# Shaping a nanobody against riboflavin kinase

The target is a riboflavin kinase from the bacterial candidate phyla. The site combines a largely hydrophobic pocket, formed by strands and helices, with the loops on either side.

Target sequence: MKFRRKVYHGSKIGRKIGFPTINLNIRHFDEHHGHGVYICRIAISGEHHNGLLYFGPKMNHPGNVLEIYIQNFHRTIYGQWISFEVGKKIRKAMTFKTTDSLKKQIQKDLEQGLIRI

Starting nanobody sequence: QVQLVESGGGLVQAGGSLKVSCAASGRSISGYNMAWFRQAPGKEREFVSGISRNGRTYYADSVKGRFTISRDNTKNTVSLQMDSLKPEDTAVYYCAAFKYWYPLGSVVEDDAYWGQGTQVTVSS

The predicted pose of the binder on its target:
């Protein structure tokens, strides 16, 4: 399912640990998707990227968030419009002992999404 | 800087109910996400339930429908009402406070304040 949304700031902590994220408006996403982590493909200025999408609650936020991590992507794009296609749900949100174990899981998630390249 | 003390643990019969509480001091919990974890002997610590600073609640699949988390920012407390208790709920229950929600809906335990725990024992 394809979407086109404006990019808002993600979490500061994500930038600090090397996994910067972007936030997007949640409009109509919940009509067809439950909470969880999804594979996604992102189009930015004619370039295509792989990523991970999270839809669900964020404990320091009043409602659900739509959050994307874009693999190997380091440009600042806040305020820009992007297109993204939502793939399969690969897991629920998880708890990790350390930031290193979180990073390892993100690598595993991305490998799962790249199987059909 | 945040001190957490759990209470309300004890021995209860299977099918019974128990309420555990977490009293915070040092700072108001209004700025923190709060959670309950548990650890049974020989097992890793596992997430039980969480409540965000804005009141949104979260439950592990094994407890959903049986446990209810709540917070009272005025009293600086978090509570876990546990109904329909089973022997597998036997564990030390820990209260945790944390500010940061990591990418992709993640919680990182090492960035949290922890209480000392309260024992819950469910007899068959």
């Amino acid at each position: 399912m394809k979407f086109r949304r404006k990019v808002y700031h993600g979490s500061k902590i994500g930038r600090k640990i090397g996994f910067p994220t972007i936030n997007l408006n949640i409009r109509h996403f919940d009509e067809h998707h439950g909470h969880g982590v999804y594979i996604c493909r992102i189009a930015i200025s004619g370039e295509h990227h792989n990523g991970l999408l999270y839809f669900g609650p964020k404990m320091n936020h009043p409602g659900n968030v739509l959050e994307i991590y874009i693999q190997n992507f380091h440009r600042t794009i806040y305020g820009q419009w992007i297109s993204f296609e939502v793939g399969k749900k690969i897991r629920k949100a998880m708890t990790f002992k350390t930031t290193d174990s979180l990073k390892k899981q993100i690598q595993k998630d991305l490998e799962q999404g790249l199987i059909r390249i | 800087q945040v001190q957490l003390v759990e209470s309300g643990g004890g021995l209860v019969q299977a099918g019974g109910s128990l309420k555990v509480s977490c009293a915070a001091s040092g700072r108001s919990i209004s700025g923190y996400n709060m959670a309950w974890f548990r650890q049974a002997p020989g097992k890793e610590r596992e997430f039980v339930s969480g409540i965000s600073r804005n009141g949104r609640t979260y439950y592990a699949d094994s407890v959903k429908g049986r446990f209810t988390i709540s917070r009272d920012n005025t009293k600086n407390t978090v509570s876990l009402q546990m109904d329909s208790l089973k022997p597998e709920d036997t564990a030390v229950y820990y209260c945790a406070a944390f500010k940061y929600w990591y990418p992709l809906g993640s919680v990182v335990e090492d960035d949290a304040y922890w209480g000392q725990g309260t024992q819950v024992t469910v007899s068959s």

Every structure here is computed, and every verdict on binding comes from a predicted interface, not a measurement. Residues are numbered sequentially along each chain, not by an antibody scheme. Each step makes replacements in the running best, initially the starting nanobody.

## The CDR3 tip and the CDR2 flank

Step 1. Should tyrosine 58 to lysine, leucine 104 to isoleucine and glycine 105 to lysine go into affinity maturation?

Prediction: No; together they seem to undermine binding. In the running best, Tyr58 rests on target Pro57 and Met59, while Leu104 sits among target Leu52, Tyr54 and Ile106. The variant has no reliable pose, but a long lysine in place of Gly105 may crowd the pocket.

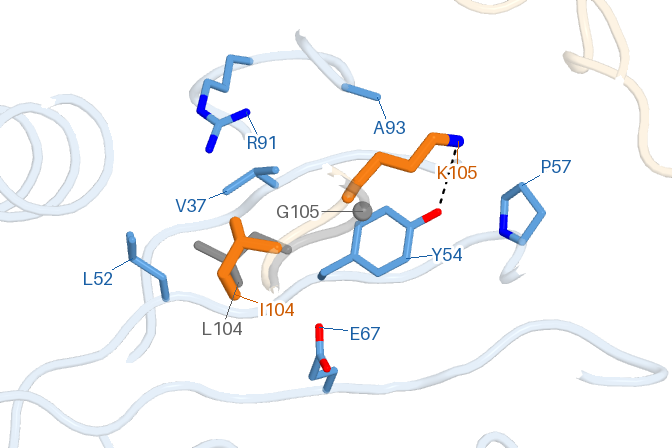
Leucine 104 to isoleucine and glycine 105 to lysine, with old side chains gray, new ones orange and target residues, including Leu52 and Tyr54, blue. Dashes in these pictures mark polar contacts in a single prediction; the text goes by what most predictions agree on, which may be fewer bonds.

Step 2. How would binding shift with serine 52 to threonine and tyrosine 102 to methionine?

Prediction: It would likely weaken. Binder Ser52 touches target Met59, and binder Tyr102 lies against target Ile13, Ile17, Thr99 and Leu102. Methionine may cover that patch less well than a ring, though the new contacts are uncertain and either replacement could be responsible.

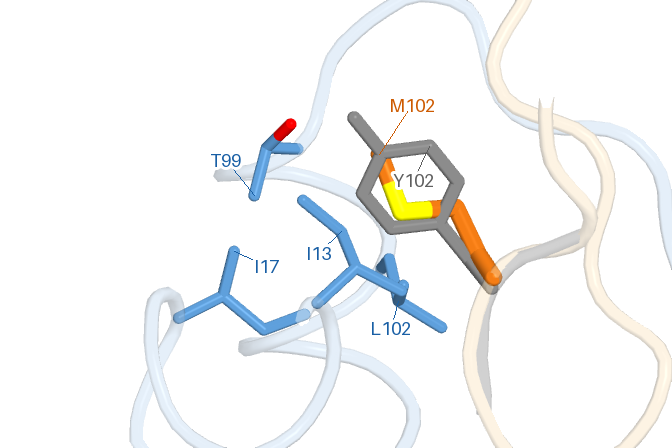
Tyrosine 102 to methionine, beside target Ile13, Ile17, Thr99 and Leu102.

Step 3. Do arginine 53 to serine, tyrosine 58 to asparagine and aspartate 110 to glycine do anything to binding?

Prediction: Not really, and they are not kept. Ser53 loses the contact with target Asn60, and Gly110 loses the salt bridge to target Lys97 but keeps the backbone hydrogen bond. Asn58 may compensate by bonding to the target backbone at Lys58, His61 and Gly63.

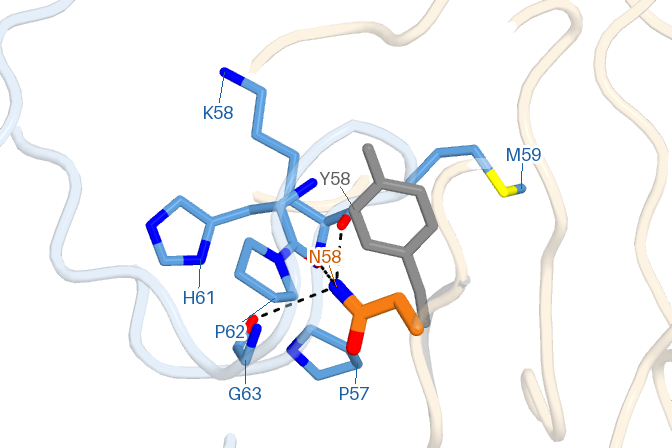
Tyrosine 58 to asparagine near target Lys58, His61 and Gly63, with the old binder laid onto the new pose.

Step 4. Do leucine 104 to proline and glycine 105 to lysine reduce binding?

Prediction: Yes, sharply. Binder Leu104 makes a backbone hydrogen bond to target Glu67, and proline has no amide hydrogen to donate. That loss, or crowding by lysine, may explain why the variant cannot be placed reliably.

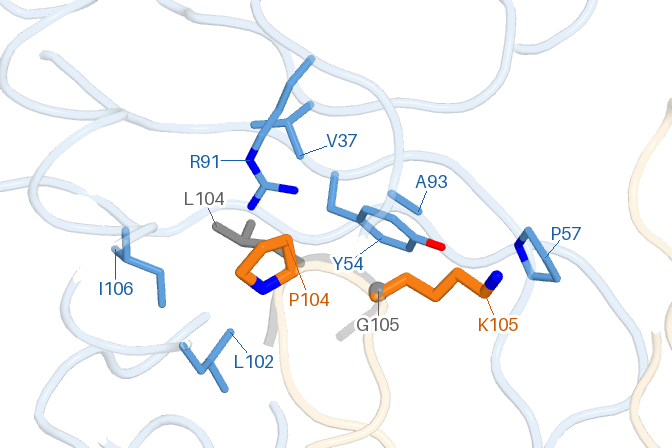
Leucine 104 to proline and glycine 105 to lysine, near target Tyr54, Ala93 and Ile106.

Step 5. Should phenylalanine 98 to tyrosine, tyrosine 102 to aspartate and leucine 104 to asparagine go forward?

Prediction: No; they seem to undermine binding severely. Binder Phe98 touches target Met59, while binder Tyr102 and Leu104 cover mostly hydrophobic surfaces. No dependable pose emerges, plausibly because burying aspartate and asparagine there strips them of water for little return.

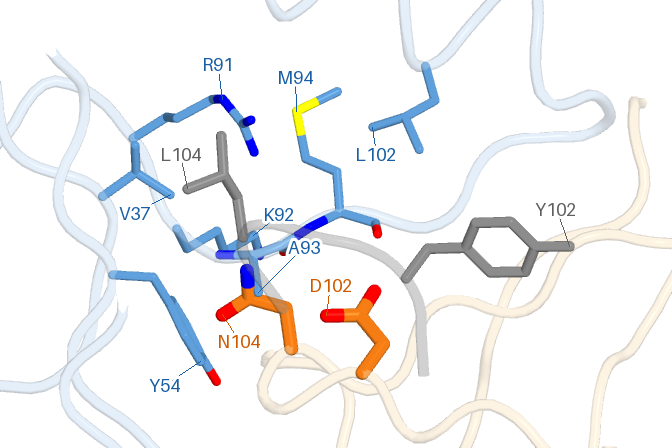
Leucine 104 to asparagine and tyrosine 102 to aspartate, laid onto the earlier pose, with target Val37, Tyr54 and Leu102.

## The target loops around the pocket

Step 6. How would binding shift with phenylalanine 98 to tyrosine and tryptophan 101 to glutamine?

Prediction: It would probably not shift, so the running best stays. Tyr98 still touches target Met59. Gln101 keeps tryptophan's contacts with target Lys58 and Met59 and adds hydrogen bonds to target Ser11 and Met59, suggesting that this position needs no ring.

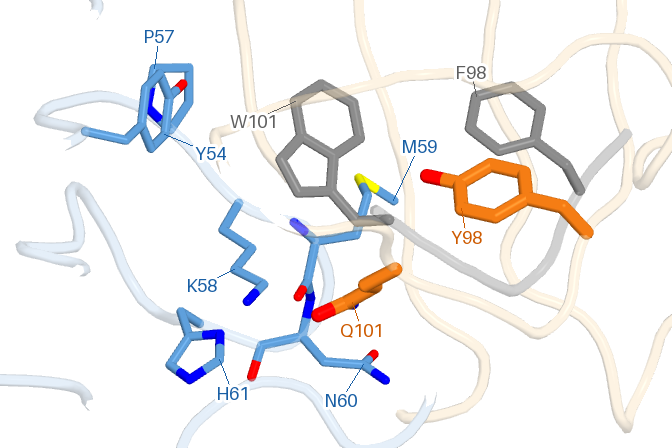
Tryptophan 101 to glutamine and phenylalanine 98 to tyrosine, beside target Lys58, Met59 and Asn60.

Step 7. Do tryptophan 101 to valine and leucine 104 to arginine affect binding at all?

Prediction: Yes, they weaken it greatly. Valine may fall short of target Lys58 and Met59, which Trp101 reaches, and arginine would bring a charge into leucine's hydrophobic pocket. Both explanations are inferences, since the new pose is unresolved.

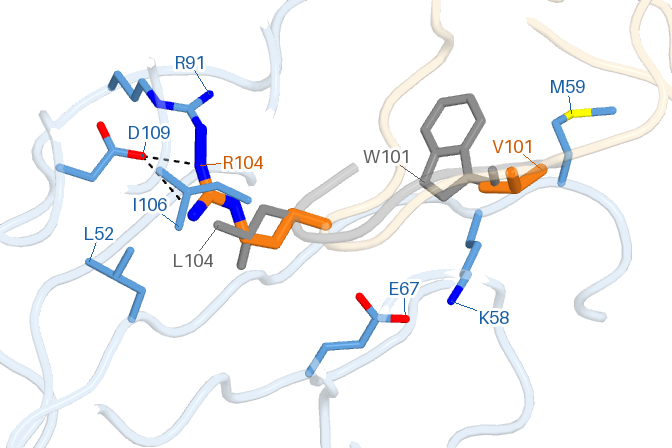
Leucine 104 to arginine and tryptophan 101 to valine, with target Leu52, Met59, Glu67 and Ile106.

Step 8. Do asparagine 33 to arginine and valine 107 to threonine reduce binding?

Prediction: No, binding holds, though neither is kept. In CDR1, Arg33 touches target Met59 as asparagine does. Thr107 trades packing against target Thr95 for a hydrogen bond, and retains the backbone bonds to target Met94 and Phe96, which may explain the tolerance.

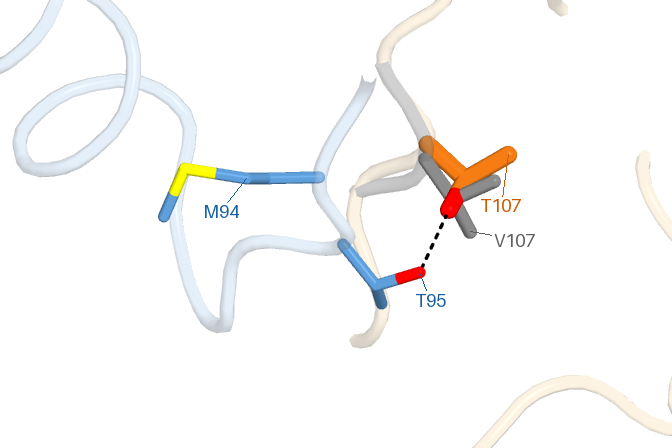
Valine 107 to threonine, beside target Met94 and Thr95.

Step 9. Should tyrosine 58 to aspartate and valine 108 to tyrosine be adopted?

Prediction: No; binding seems to suffer badly. Aspartate would put a charge where Tyr58 meets target Pro57 and Met59, and tyrosine may be too bulky where Val108 meets target Thr98 and Thr99. The variant has no trustworthy pose to support either idea.

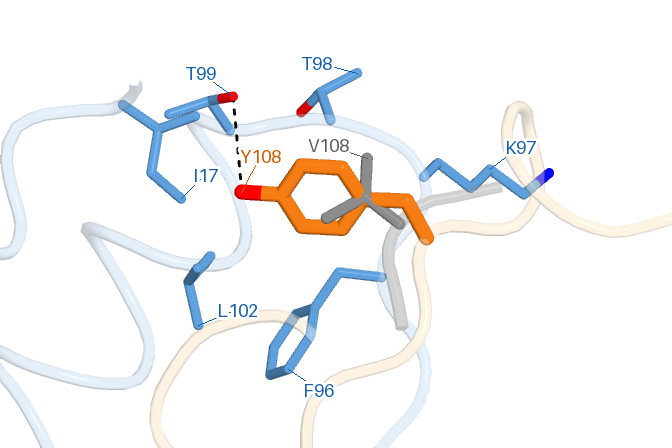
Valine 108 to tyrosine, near target Thr98, Thr99 and Leu102.

## The pocket and the target's Met59 loop

Step 10. How would binding shift with phenylalanine 98 to leucine and leucine 104 to phenylalanine?

Prediction: It would probably strengthen, and both enter the running best. Phe104 keeps leucine's pocket contacts and backbone bond, and also reaches target Tyr69. Leu98 only grazes target Met59, so a better-filled pocket is the likelier explanation, although neither replacement is tested alone.

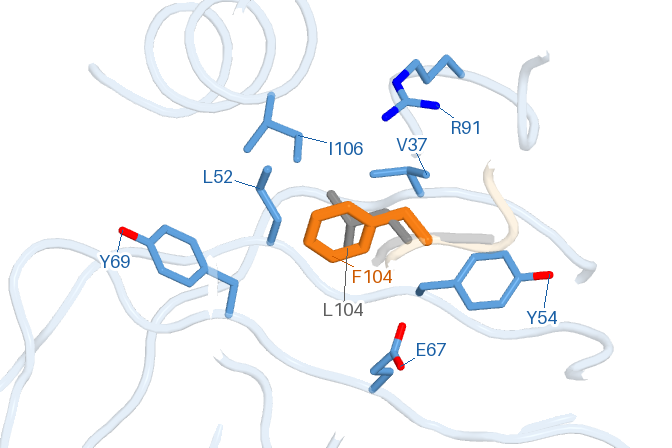
Leucine 104 to phenylalanine, among target Leu52, Tyr54, Tyr69 and Ile106.

Step 11. Do tyrosine 58 to glutamine, phenylalanine 104 to tryptophan and glycine 105 to valine do anything to binding?

Prediction: Yes, they weaken it greatly. In the running best, Tyr58 lies along target Pro57 to Met59, Phe104 occupies the pocket, and Gly105 skims target Tyr54, Ala93 and Met94. The new contacts are uncertain, but enlarging two neighbours may overfill this space.

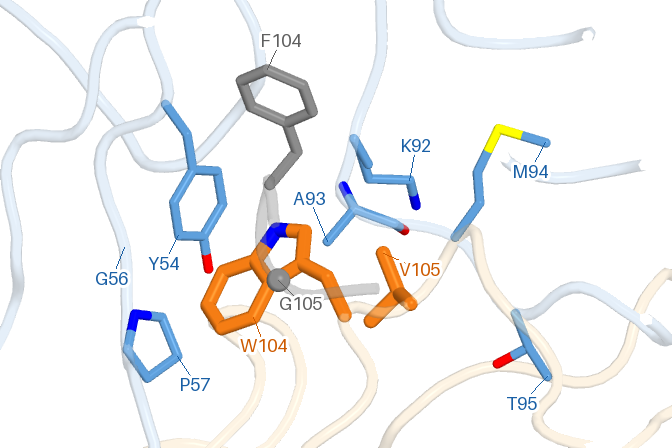
Phenylalanine 104 to tryptophan and glycine 105 to valine, laid onto the earlier pose, near target Tyr54, Ala93 and Met94.

Step 12. Do serine 52 to aspartate, tyrosine 58 to phenylalanine and tryptophan 101 to methionine reduce binding?

Prediction: No, they increase it, and all three are kept. Where Ser52 hardly reaches target Met59, Asp52 presses against it and bonds to the backbone of target Asn60. Phe58 and Met101 give up hydrogen bonds to the target backbone but stay on target Met59. The aspartate's grip may outweigh those losses, though the gain belongs to the set.

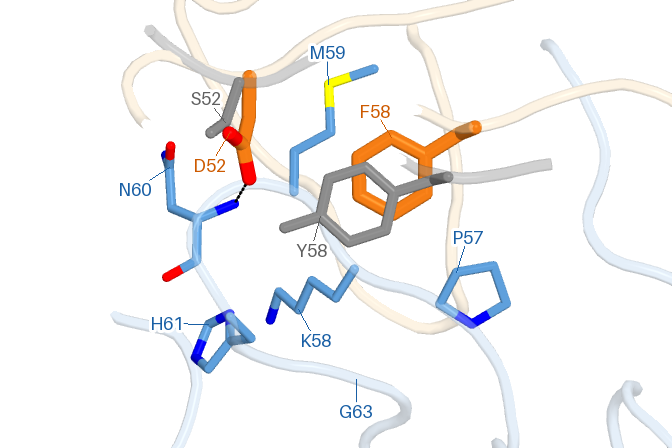
Tyrosine 58 to phenylalanine and serine 52 to aspartate, beside target Pro57, Met59 and Asn60.

Step 13. Should leucine 98 to arginine and serine 106 to threonine go into affinity maturation?

Prediction: No; they seem to undermine binding severely. Leu98 now rests on target Met59, and Ser106 fits against target Phe96 and Leu102. A charge at the first site or an extra methyl at the second could explain the lack of a settled pose.

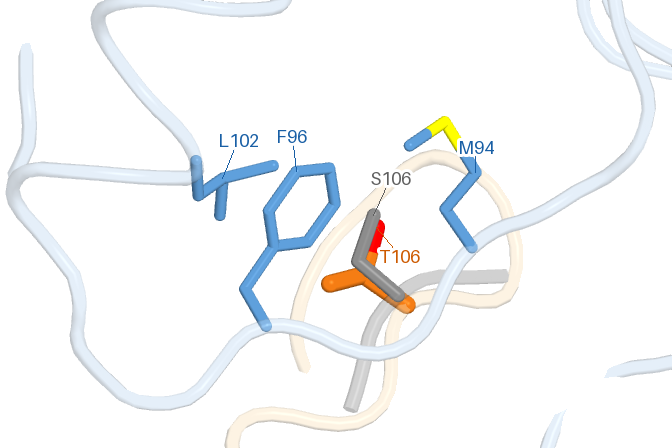
Serine 106 to threonine, near target Met94, Phe96 and Leu102.

Step 14. How would binding shift with methionine 101 to tryptophan and phenylalanine 104 to leucine?

Prediction: It would likely weaken. Both restore starting residues: Trp101 regains its bond to the backbone of target Pro57, while Leu104 loses touch with target Tyr69. This fits a pocket that prefers phenylalanine, without isolating that effect.

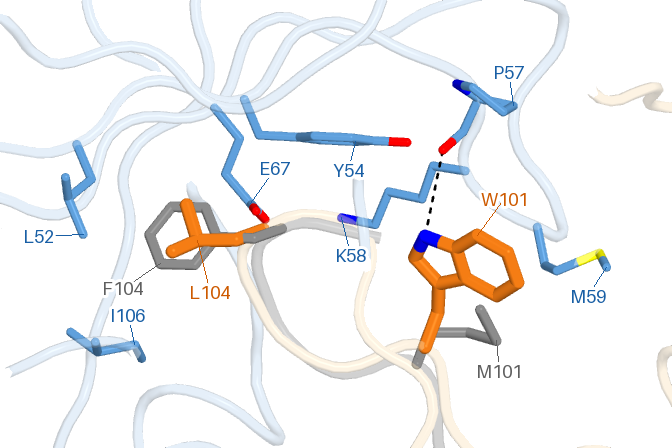
Phenylalanine 104 to leucine and methionine 101 to tryptophan, with target Leu52, Tyr54, Pro57 and Met59.

## The two flanks of the interface

Step 15. Do asparagine 33 to leucine and glycine 50 to proline affect binding at all?

Prediction: Yes, they weaken it. Leu33 still touches target Met59 but cannot make asparagine's hydrogen bond to target Asn60. Pro50 loses glycine's faint contact with target Met59, and binder Leu98 loses its contact too, perhaps because proline distorts the surrounding surface.

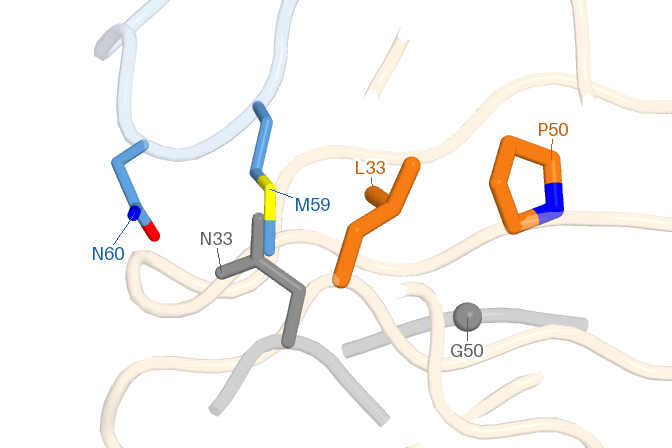
Asparagine 33 to leucine and glycine 50 to proline, beside target Met59 and Asn60.

Step 16. Do arginine 53 to threonine and valine 107 to phenylalanine reduce binding?

Prediction: No, they increase it, and both are kept. Thr53 bonds to target Asn60 as arginine does, and Phe107 keeps valine's contacts with target Met94, Thr95 and Phe96. Binder framework residue Phe47 newly touches target Met59, but the contacts do not clearly explain the gain.

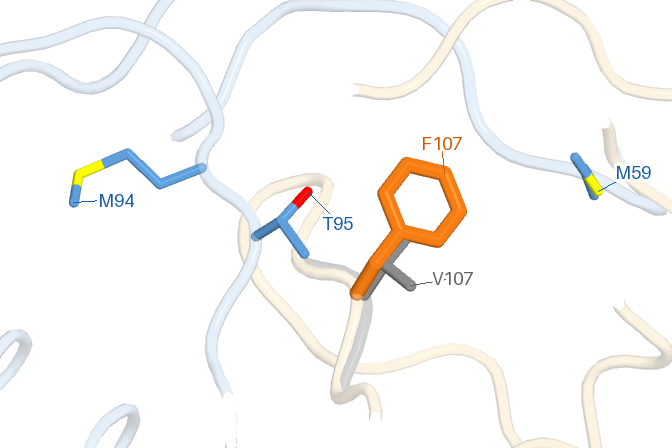
Valine 107 to phenylalanine, with target Met59, Met94 and Thr95.

## The whole interface

The overall best comes from step 16 and is predicted to bind far better than the start. It carries Leu98 and Phe104 from step 10, Asp52, Phe58 and Met101 from step 12, and the new Thr53 and Phe107.

Final nanobody sequence: QVQLVESGGGLVQAGGSLKVSCAASGRSISGYNMAWFRQAPGKEREFVSGIDTNGRTFYADSVKGRFTISRDNTKNTVSLQMDSLKPEDTAVYYCAALKYMYPFGSFVEDDAYWGQGTQVTVSS

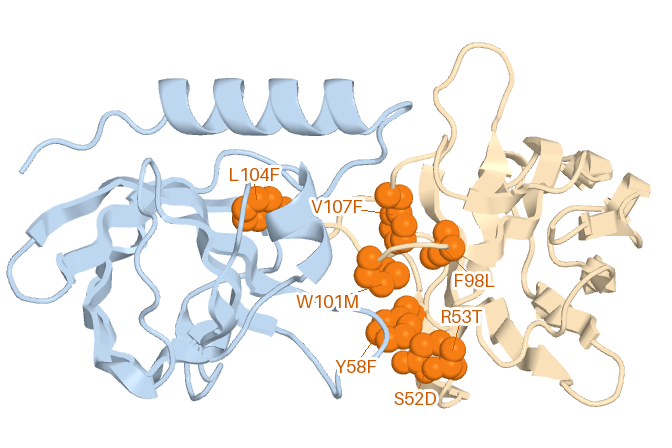
The final complex, with the target pale blue, the binder pale orange and side chains that differ from the start as orange spheres.

The predictions favor a hydrophobic CDR3 tip, with Phe104 reaching target Tyr69 and Tyr102 covering target Ile13 and Ile17, alongside small Gly105 and Ser106. Binder residues 107, 109 and 110 pair their backbone with target Met94, Phe96 and Lys97, and position 107 accepts valine, threonine or phenylalanine.

Around target Met59, they favor nonpolar packing from binder Phe47, Phe58, Leu98 and Met101, although asparagine at 58 and glutamine at 101 appear tolerated. Polar binder residues Asn33, Asp52 and Thr53 supply hydrogen bonds to target Asn60.

They disfavor sets containing charge at binder positions 58 or 98, loss of the ring at 102, or extra bulk at 105, 106 or 108. The same holds for isoleucine, proline, asparagine, arginine or tryptophan at 104, and for Leu33 with Pro50. Every replacement is tested alongside others, so these preferences remain inferences from combinations.